# Designing a minibinder for a thioesterase domain

A tryptophan on a loop is the landmark of this site on the target, a thioesterase domain-containing protein from Alphaproteobacteria. The starting design, a 65-residue minibinder, lays two helices against it.

Target sequence: MNERHKRVSDNTKPDPDTLPPNIQAILRKRSPASAYLGLEFIACDPQAGTVTVAYEASDNLCNLWGGIHGGMVSAMMDDVLSLALGLTIDWGQITPTLELKTSFIQAARPGRLMAHAHVIRRGRSISFAEATLTDAEGTLLATASTTASVVTLKRKK

Starting binder: MKPPSEMTEEELREEAREYADSLIEYARRNGYNDNMTEEEAVDVVLYQNAMALAYKSMREEAARQ

In silico complex, binder last:
Amino acid sequence: MNERHKRVSDNTKPDPDTLPPNIQAILRKRSPASAYLGLEFIACDPQAGTVTVAYEASDNLCNLWGGIHGGMVSAMMDDVLSLALGLTIDWGQITPTLELKTSFIQAARPGRLMAHAHVIRRGRSISFAEATLTDAEGTLLATASTTASVVTLKRKK
Amino acid sequence: MKPPSEMTEEELREEAREYADSLIEYARRNGYNDNMTEEEAVDVVLYQNAMALAYKSMREEAARQ
């Protein structure tokens, strides 16, 4: 009996370049805020419940000290956490944020920043996620956690 | 609904449009954009569900093997 070589696929992490073209197009249409923050999708792992992105942060995000304003860092964290929460919902649901807490560990500077988000728990009506922000060398800059509600929209038909 | 991996971008937008009225009412009730257009609502539904669509597409490909 000759079985094909194919094994059950390993958990290959999808990335934007390997996704169907229609999904890639949606991901490339960043919200105005995400575009301003410099969002770039890197990878997601639906089984692990993780999302990795970069933020190409411009000088326009800086405070007077030359570091990225804490509010802008918090916006990056909210942005990547919202993407990760998308791994917890079915089509036609949304996840409005109820709480966001950001801890500022070290000053973030303009340039390429890496954000990694992880779903902590997907509940029926509430979900939890956490994220980190690092610089290109892997230095921890910020951590965040979020609680979001899960809201089911009504279909017209 | 046919599998997302088999849908065009226009078909995905039309499927998202089925939820636009619900999202517009939700936004109005909760103090968000009081003047959200249908096209804006479609954009929100698609963007909010982008990761869910990616996950479904991956599972569809696995199931076809």

All structures here are modeled, and every verdict on binding is a prediction drawn from those models rather than a measurement. Each candidate makes one or more swaps in the current lead, meaning the best design so far, and is compared with it.

## The first helix and the target's tail

Does Y19W improve predicted binding to the target?

No, it comes out neither better nor worse. Binder Tyr19, on the first helix, lies against target Trp91 and Gly92 and the tail residues Leu153, Lys154 and Arg155. Tryptophan keeps those partners, suggesting that either aromatic ring can span the space. The starting design remains the current lead.

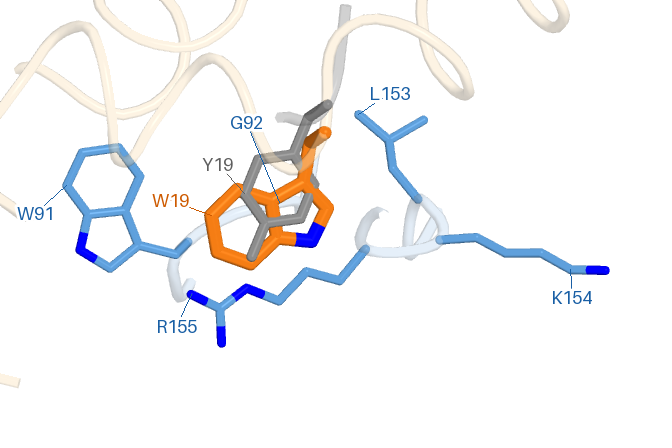
Y19W, with the old side chain in gray, the new one in orange, and target Trp91, Gly92, Leu153, Lys154 and Arg155 in blue. Each close-up shows one of several predicted models, with close polar atoms joined by dashes; the description keeps to bonds found in a majority of the models.

If you tried E18K+Y55V, what outcome would you anticipate?

An improvement is predicted, and this candidate becomes the current lead. Binder Lys18 keeps glutamate's contact with target Arg155 and its backbone hydrogen bond to target Lys156, although it brings like charges together. On the second helix, binder Val55 touches target Pro46 as tyrosine did. These contacts do not explain the gain, and neither swap can be credited alone.

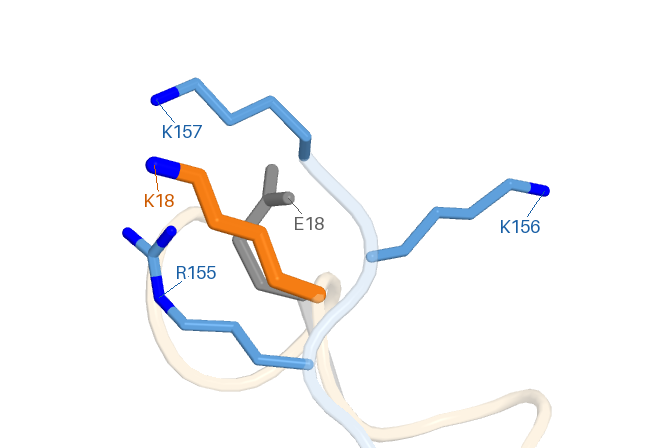
E18K beside target Arg155, Lys156 and Lys157.

How would you rate D21P as a modification to the binder?

Most likely neutral, by prediction. Binder Asp21 forms a salt bridge with target Lys156, which proline only brushes. Proline also tends to strain a helix, yet no clear penalty appears. The current lead keeps aspartate.

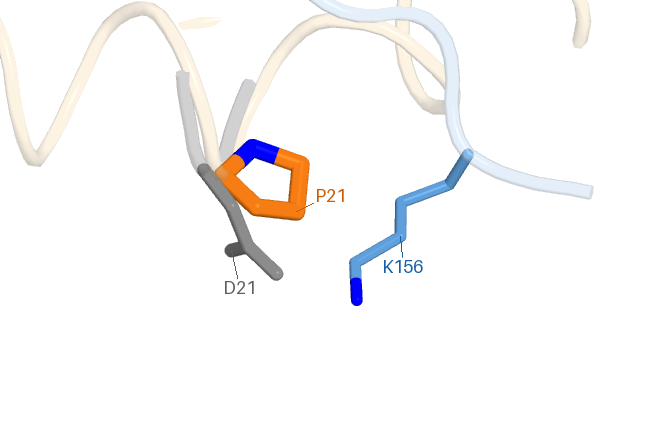
D21P beside target Lys156.

## The tryptophan loop and its surroundings

Does L46F+N49I represent an improvement in modeled binding?

No, it is a predicted regression. Binder Leu46 touches target Ile26 and Trp91, whereas phenylalanine keeps only Ile26. Binder Asn49 hydrogen-bonds to the backbone of target Gly92 and Gln93; isoleucine stays against Trp91, but its side chain cannot make those bonds. Either loss could contribute.

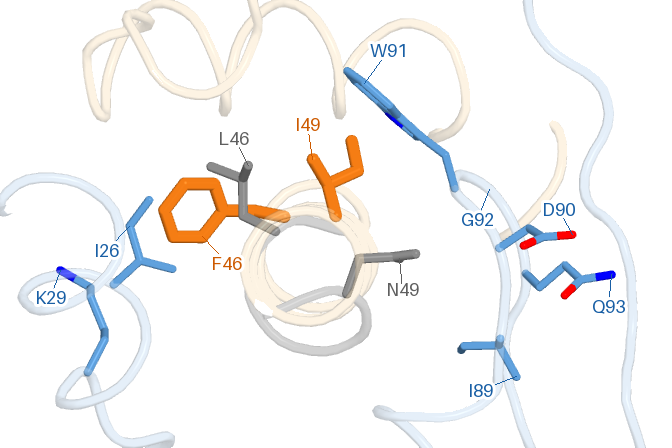
L46F+N49I among target Ile26, Trp91, Gly92 and Gln93.

What would you expect from S5F+A54W?

Essentially no change in predicted binding. Binder Phe5 reaches target Pro14 and Pro20, where serine hardly made contact. Binder Trp54 trades alanine's contact with target Leu27 for a broad patch including Pro14, Leu19, Ile23 and Pro46. Meanwhile, the second helix loses some contact with target Ile26 and Trp91, which may offset the new packing. Neither swap is kept.

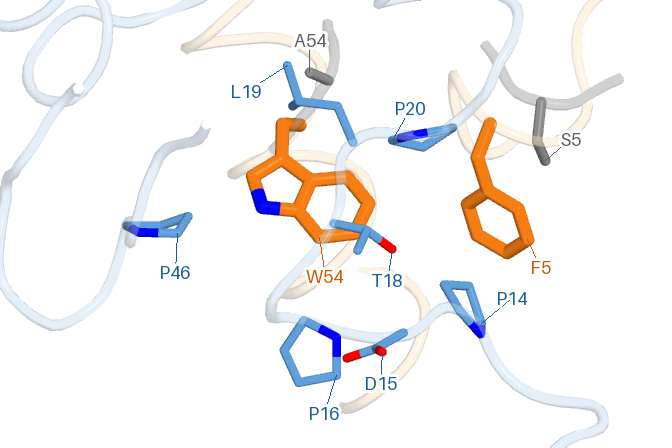
S5F+A54W near target Pro14, Pro16, Leu19, Pro20 and Pro46.

How would you rate A16D+K18W?

Most likely very harmful: predicted binding falls sharply. In the current lead, binder Ala16 sits against target Trp91, and binder Lys18 runs alongside target Arg155. The candidate cannot be placed reliably on the target, so its new contacts are unknown. Pressing a charged aspartate against the tryptophan ring is a plausible cause, but the bulky swap at 18 may share the blame.

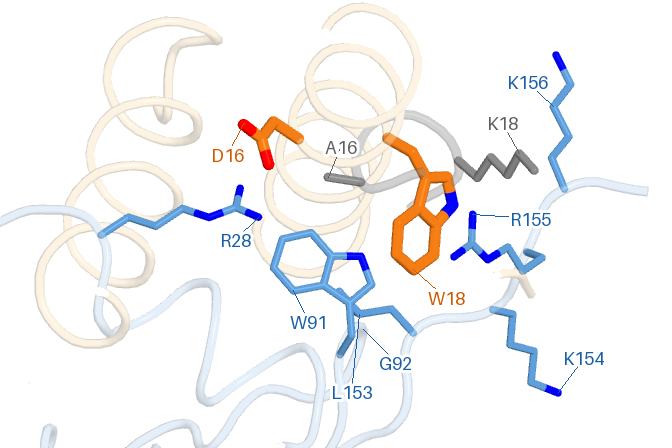
A16D+K18W with target Trp91, Gly92 and Leu153 through Lys156.

Does S22A+M51V improve predicted binding?

No, it ranks about level with the current lead. Binder Ala22 still touches target Leu153 and Lys154 but lacks serine's hydrogen bond to the Lys154 backbone. Binder Met51 reaches into a largely hydrophobic pocket; the shorter valine keeps target Leu83, Gly86 and Leu87 while letting go of Leu27, Phe41 and Cys44. A new hydrogen bond between binder Glu15 and target Trp91 may partly compensate.

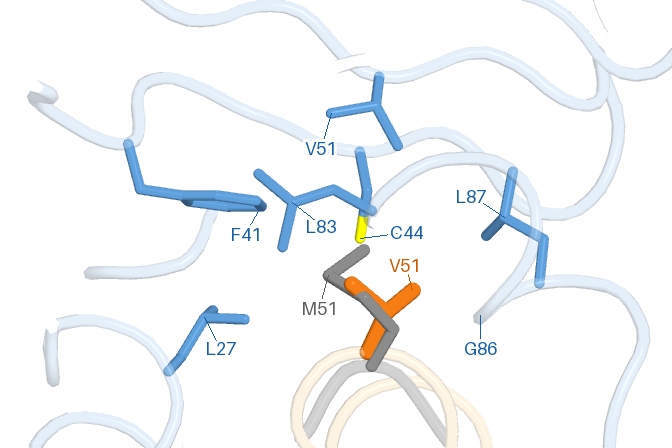
M51V among target Leu27, Phe41, Cys44, Leu83, Gly86 and Leu87.

If you tried L12I+N49S, what would you anticipate?

Essentially no change is predicted, so the pair is set aside. Binder Leu12 only grazes the target, while isoleucine settles against target Ile26 and Trp91. Binder Ser49 still touches Trp91 but loses asparagine's hydrogen bonds to the backbone of target Gly92 and Gln93. A packing gain and a polar loss may be canceling.

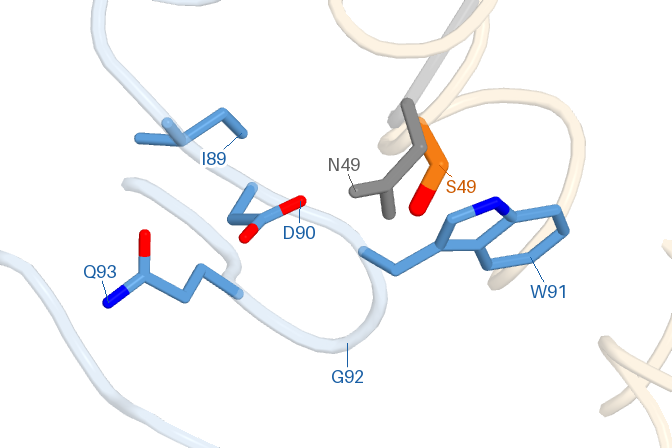
N49S beside the target loop from Ile89 to Gln93.

How would you rate M1Y+Y19Q as a modification?

Probably harmful to modeled binding. Binder Met1 touches target Trp91, but tyrosine there finds no lasting partner. Binder Gln19 gains a hydrogen bond to the backbone of target Leu153 while giving up the ring's contacts with target Trp91, Gly92 and Lys154. Binder Glu15, Ala16 and Val45 also lose their packing against Trp91. Uncovering that tryptophan is a likely cost, though the swaps cannot be separated.

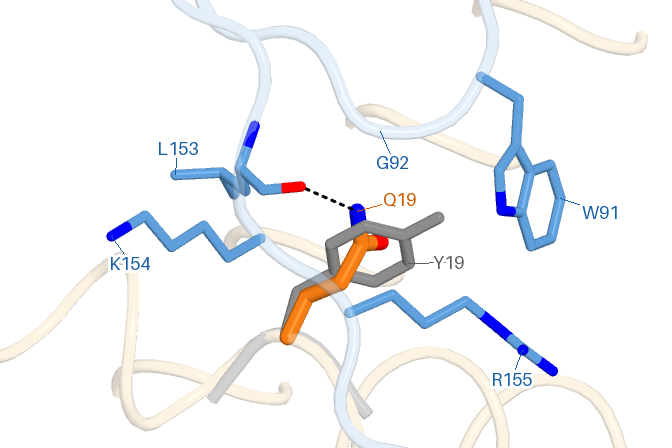
Y19Q with target Trp91, Gly92, Leu153, Lys154 and Arg155.

## The target's N-terminal helix and nearby loops

Does L12I on its own improve predicted binding?

Yes, it is an improvement, and it joins E18K+Y55V in the current lead. Leucine at this first-helix position only skims target Asn22, Ile23, Ile26 and Trp91. Isoleucine, which branches closer to the backbone, rests against Ile26 and seems to suit that hydrophobic surface better. Since L12I+N49S is neutral in the same background, N49S appears to carry a cost.

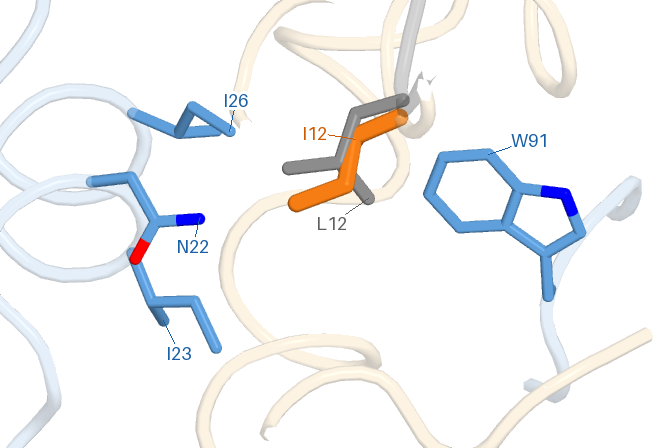
L12I near target Asn22, Ile23, Ile26 and Trp91.

What outcome would you anticipate for T8F+A62T?

A decline in predicted binding. Binder position 8, just before the first helix, scarcely reaches target Asn22 as either threonine or phenylalanine. Binder position 62 has no persistent target contact before or after. The contacts leave this decline unexplained.

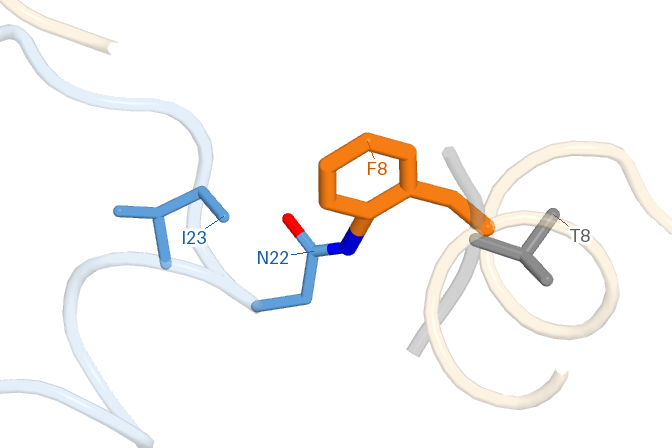
T8F near target Asn22 and Ile23.

How would you rate Y47A+Q65R?

Neutral, most likely, according to the model. Binder Tyr47 leans on target Ser31 and hydrogen-bonds to Ser34, and alanine gives up both interactions. At the binder's tip, Gln65 brushes target Asp10, while arginine has no regular partner. The tyrosine's contacts appear dispensable, but the current lead is unchanged.

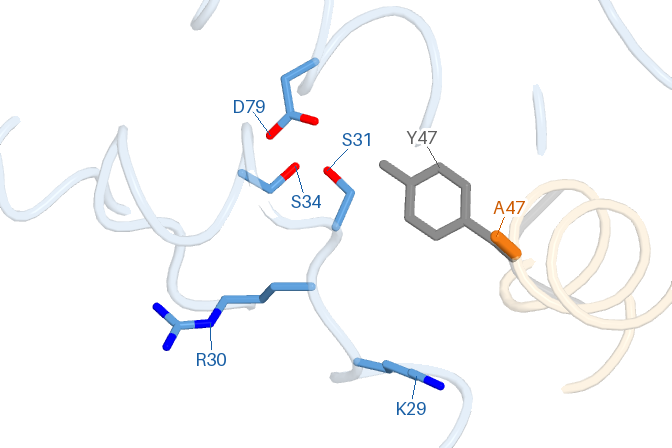
Y47A near target Arg30, Ser31, Ser34 and Asp79.

Does P4F+E61L represent an improvement in modeled binding?

Yes, a gain is predicted, and both swaps enter the current lead. In the binder's opening loop, Pro4 only grazes target Ile23, whereas Phe4 lies against target Trp91 as binder Met1 loses that contact. On the second helix, binder Glu61 has no stable partner, but Leu61 meets target Leu19. Both swaps bring nonpolar surfaces together, so either or both could account for the gain.

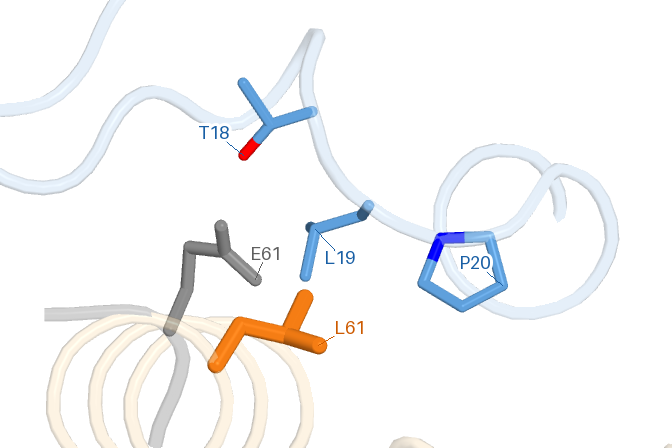
E61L beside target Thr18, Leu19 and Pro20.

If you tried L53Q, what would you expect?

Essentially no change in computed binding. Binder Leu53 touches target Ile23, Ile26 and Trp91, and glutamine keeps the latter two, perhaps through the nonpolar stem of its side chain. Elsewhere, binder Ile12 loses its packing while binder Ala52 gains a backbone hydrogen bond to target Gly86. The position tolerates this polar swap, though the current lead keeps leucine.

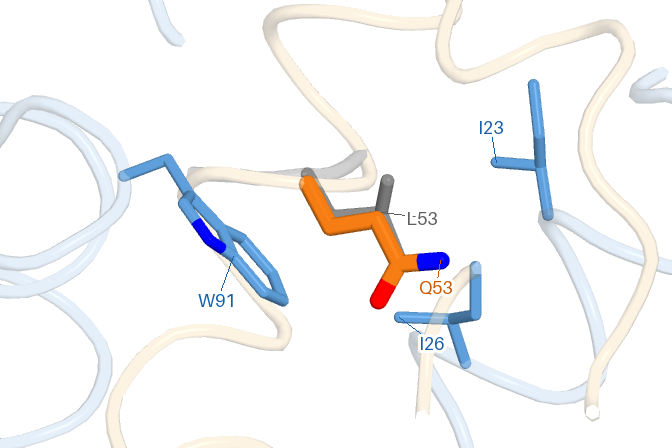
L53Q among target Ile23, Ile26 and Trp91.

## The interface edges and the hydrophobic pocket

How would you rate S5G+K18D?

Most likely harmful to predicted binding. Binder position 5 stays at the fringe of target Pro20 and Ile23. Binder Asp18 keeps the backbone bond to target Lys156 and replaces a like-charge pairing with a salt bridge to target Arg155, which looks favorable. However, binder Ile12 loses target Ile23, and binder Met58 loses target Asp15. Glycine's flexibility or aspartate's low helix propensity might also outweigh the bridge.

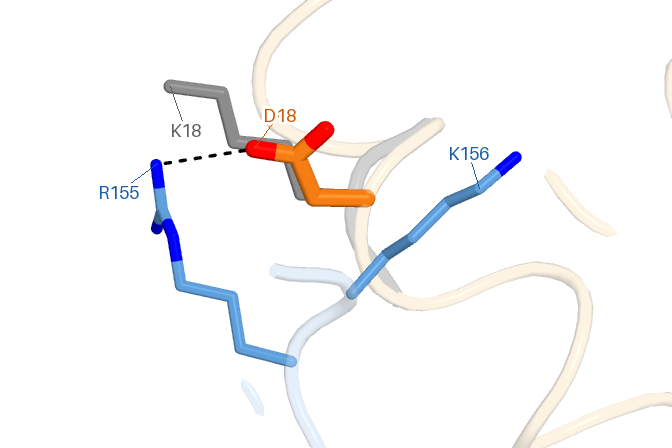
K18D beside target Arg155 and Lys156.

Does K18E+S57V improve predicted binding?

No, it is neither better nor worse, and is not carried forward. Binder Glu18 removes the like charge beside target Arg155 and preserves the backbone bond to target Lys156. Binder Val57 adds target Leu19 and Pro20 to serine's contact with Ile23. But binder Leu61 loses Leu19, so the packing may simply be redistributed.

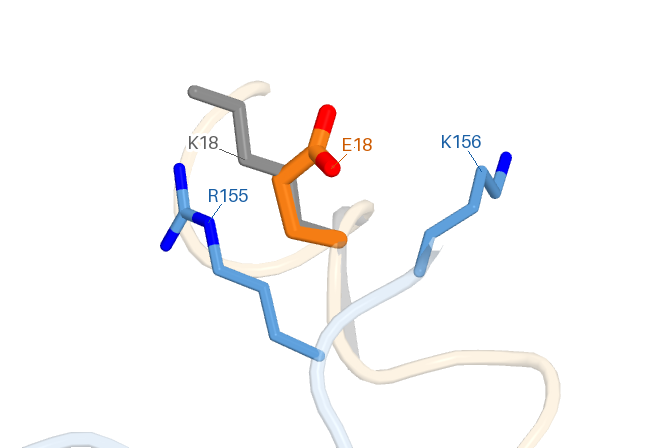
K18E beside target Arg155 and Lys156.

What would you anticipate from M51L+M58Q?

A predicted decline. In the pocket, binder Leu51 retains target Leu27, Phe41, Leu83 and Leu87 but loses methionine's contacts with Cys44 and Gly86. Binder Met58 lies along target Pro14, Asp15, Pro16 and Leu19, of which glutamine keeps only Pro14. Binder Leu61 also parts from Leu19. Poorer packing at either site could be responsible.

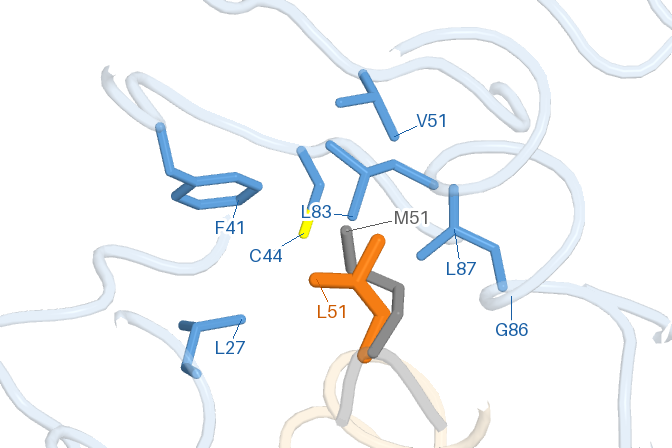
M51L among target Leu27, Phe41, Cys44, Leu83, Gly86 and Leu87.

How would you rate K18E+M58Q?

Harmful, most likely, in the model. Binder Glu18 keeps lysine's contacts with target Arg155 and Lys156. Binder Gln58 only skims the target loop that methionine covered, and binder Leu61 again loses target Leu19. Both candidates containing M58Q decline, while K18E is tolerated alongside S57V. That casts suspicion on M58Q, although it is never tested alone.

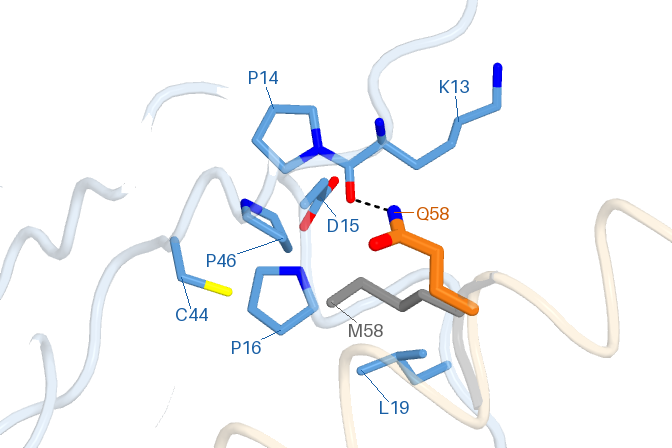
M58Q near target Pro14, Asp15, Pro16, Leu19 and Pro46.

## The whole interface

The best design overall carries P4F+L12I+E18K+Y55V+E61L. It is predicted to bind far better than the start, and its interface is modeled with confidence.

Final binder: MKPFSEMTEEEIREEARKYADSLIEYARRNGYNDNMTEEEAVDVVLYQNAMALAVKSMRELAARQ

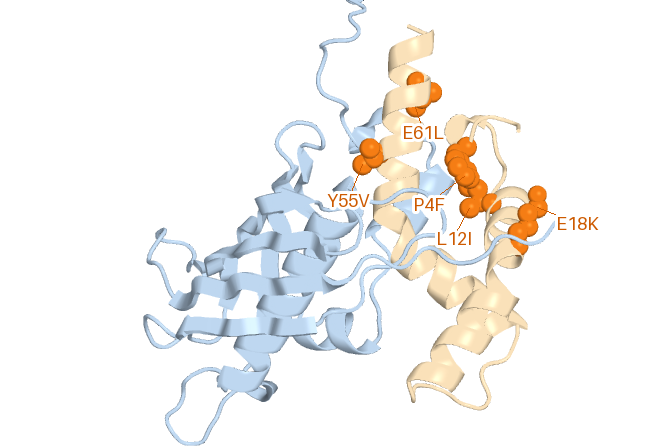
The final complex, with the target in pale blue, the binder in pale orange and side chains that differ from the start as orange spheres.

The predictions favor a binder that surrounds target Trp91. In the best design, that means an aromatic ring at binder position 19, a small alanine at 16, and an asparagine at 49 that hydrogen-bonds to the neighboring target backbone. Isoleucine at binder position 12, against target Ile26, is the only swap with a predicted benefit in isolation. P4F+E61L and E18K+Y55V are supported as pairs.

Along the binder's second helix, the predictions favor nonpolar side chains: Met51 in the pocket around target Phe41 and Leu87, and Met58 and Leu61 by target Leu19. There is some latitude, since candidates with alanine at 47, valine at 51 or glutamine at 53 hold level.

The cautions all come from paired swaps. On that evidence, the predictions argue against aspartate at binder position 16 or 18, tryptophan at 18, glutamine at 19 or 58, and side chains at 49 that give up the hydrogen bonds to the target's tryptophan loop.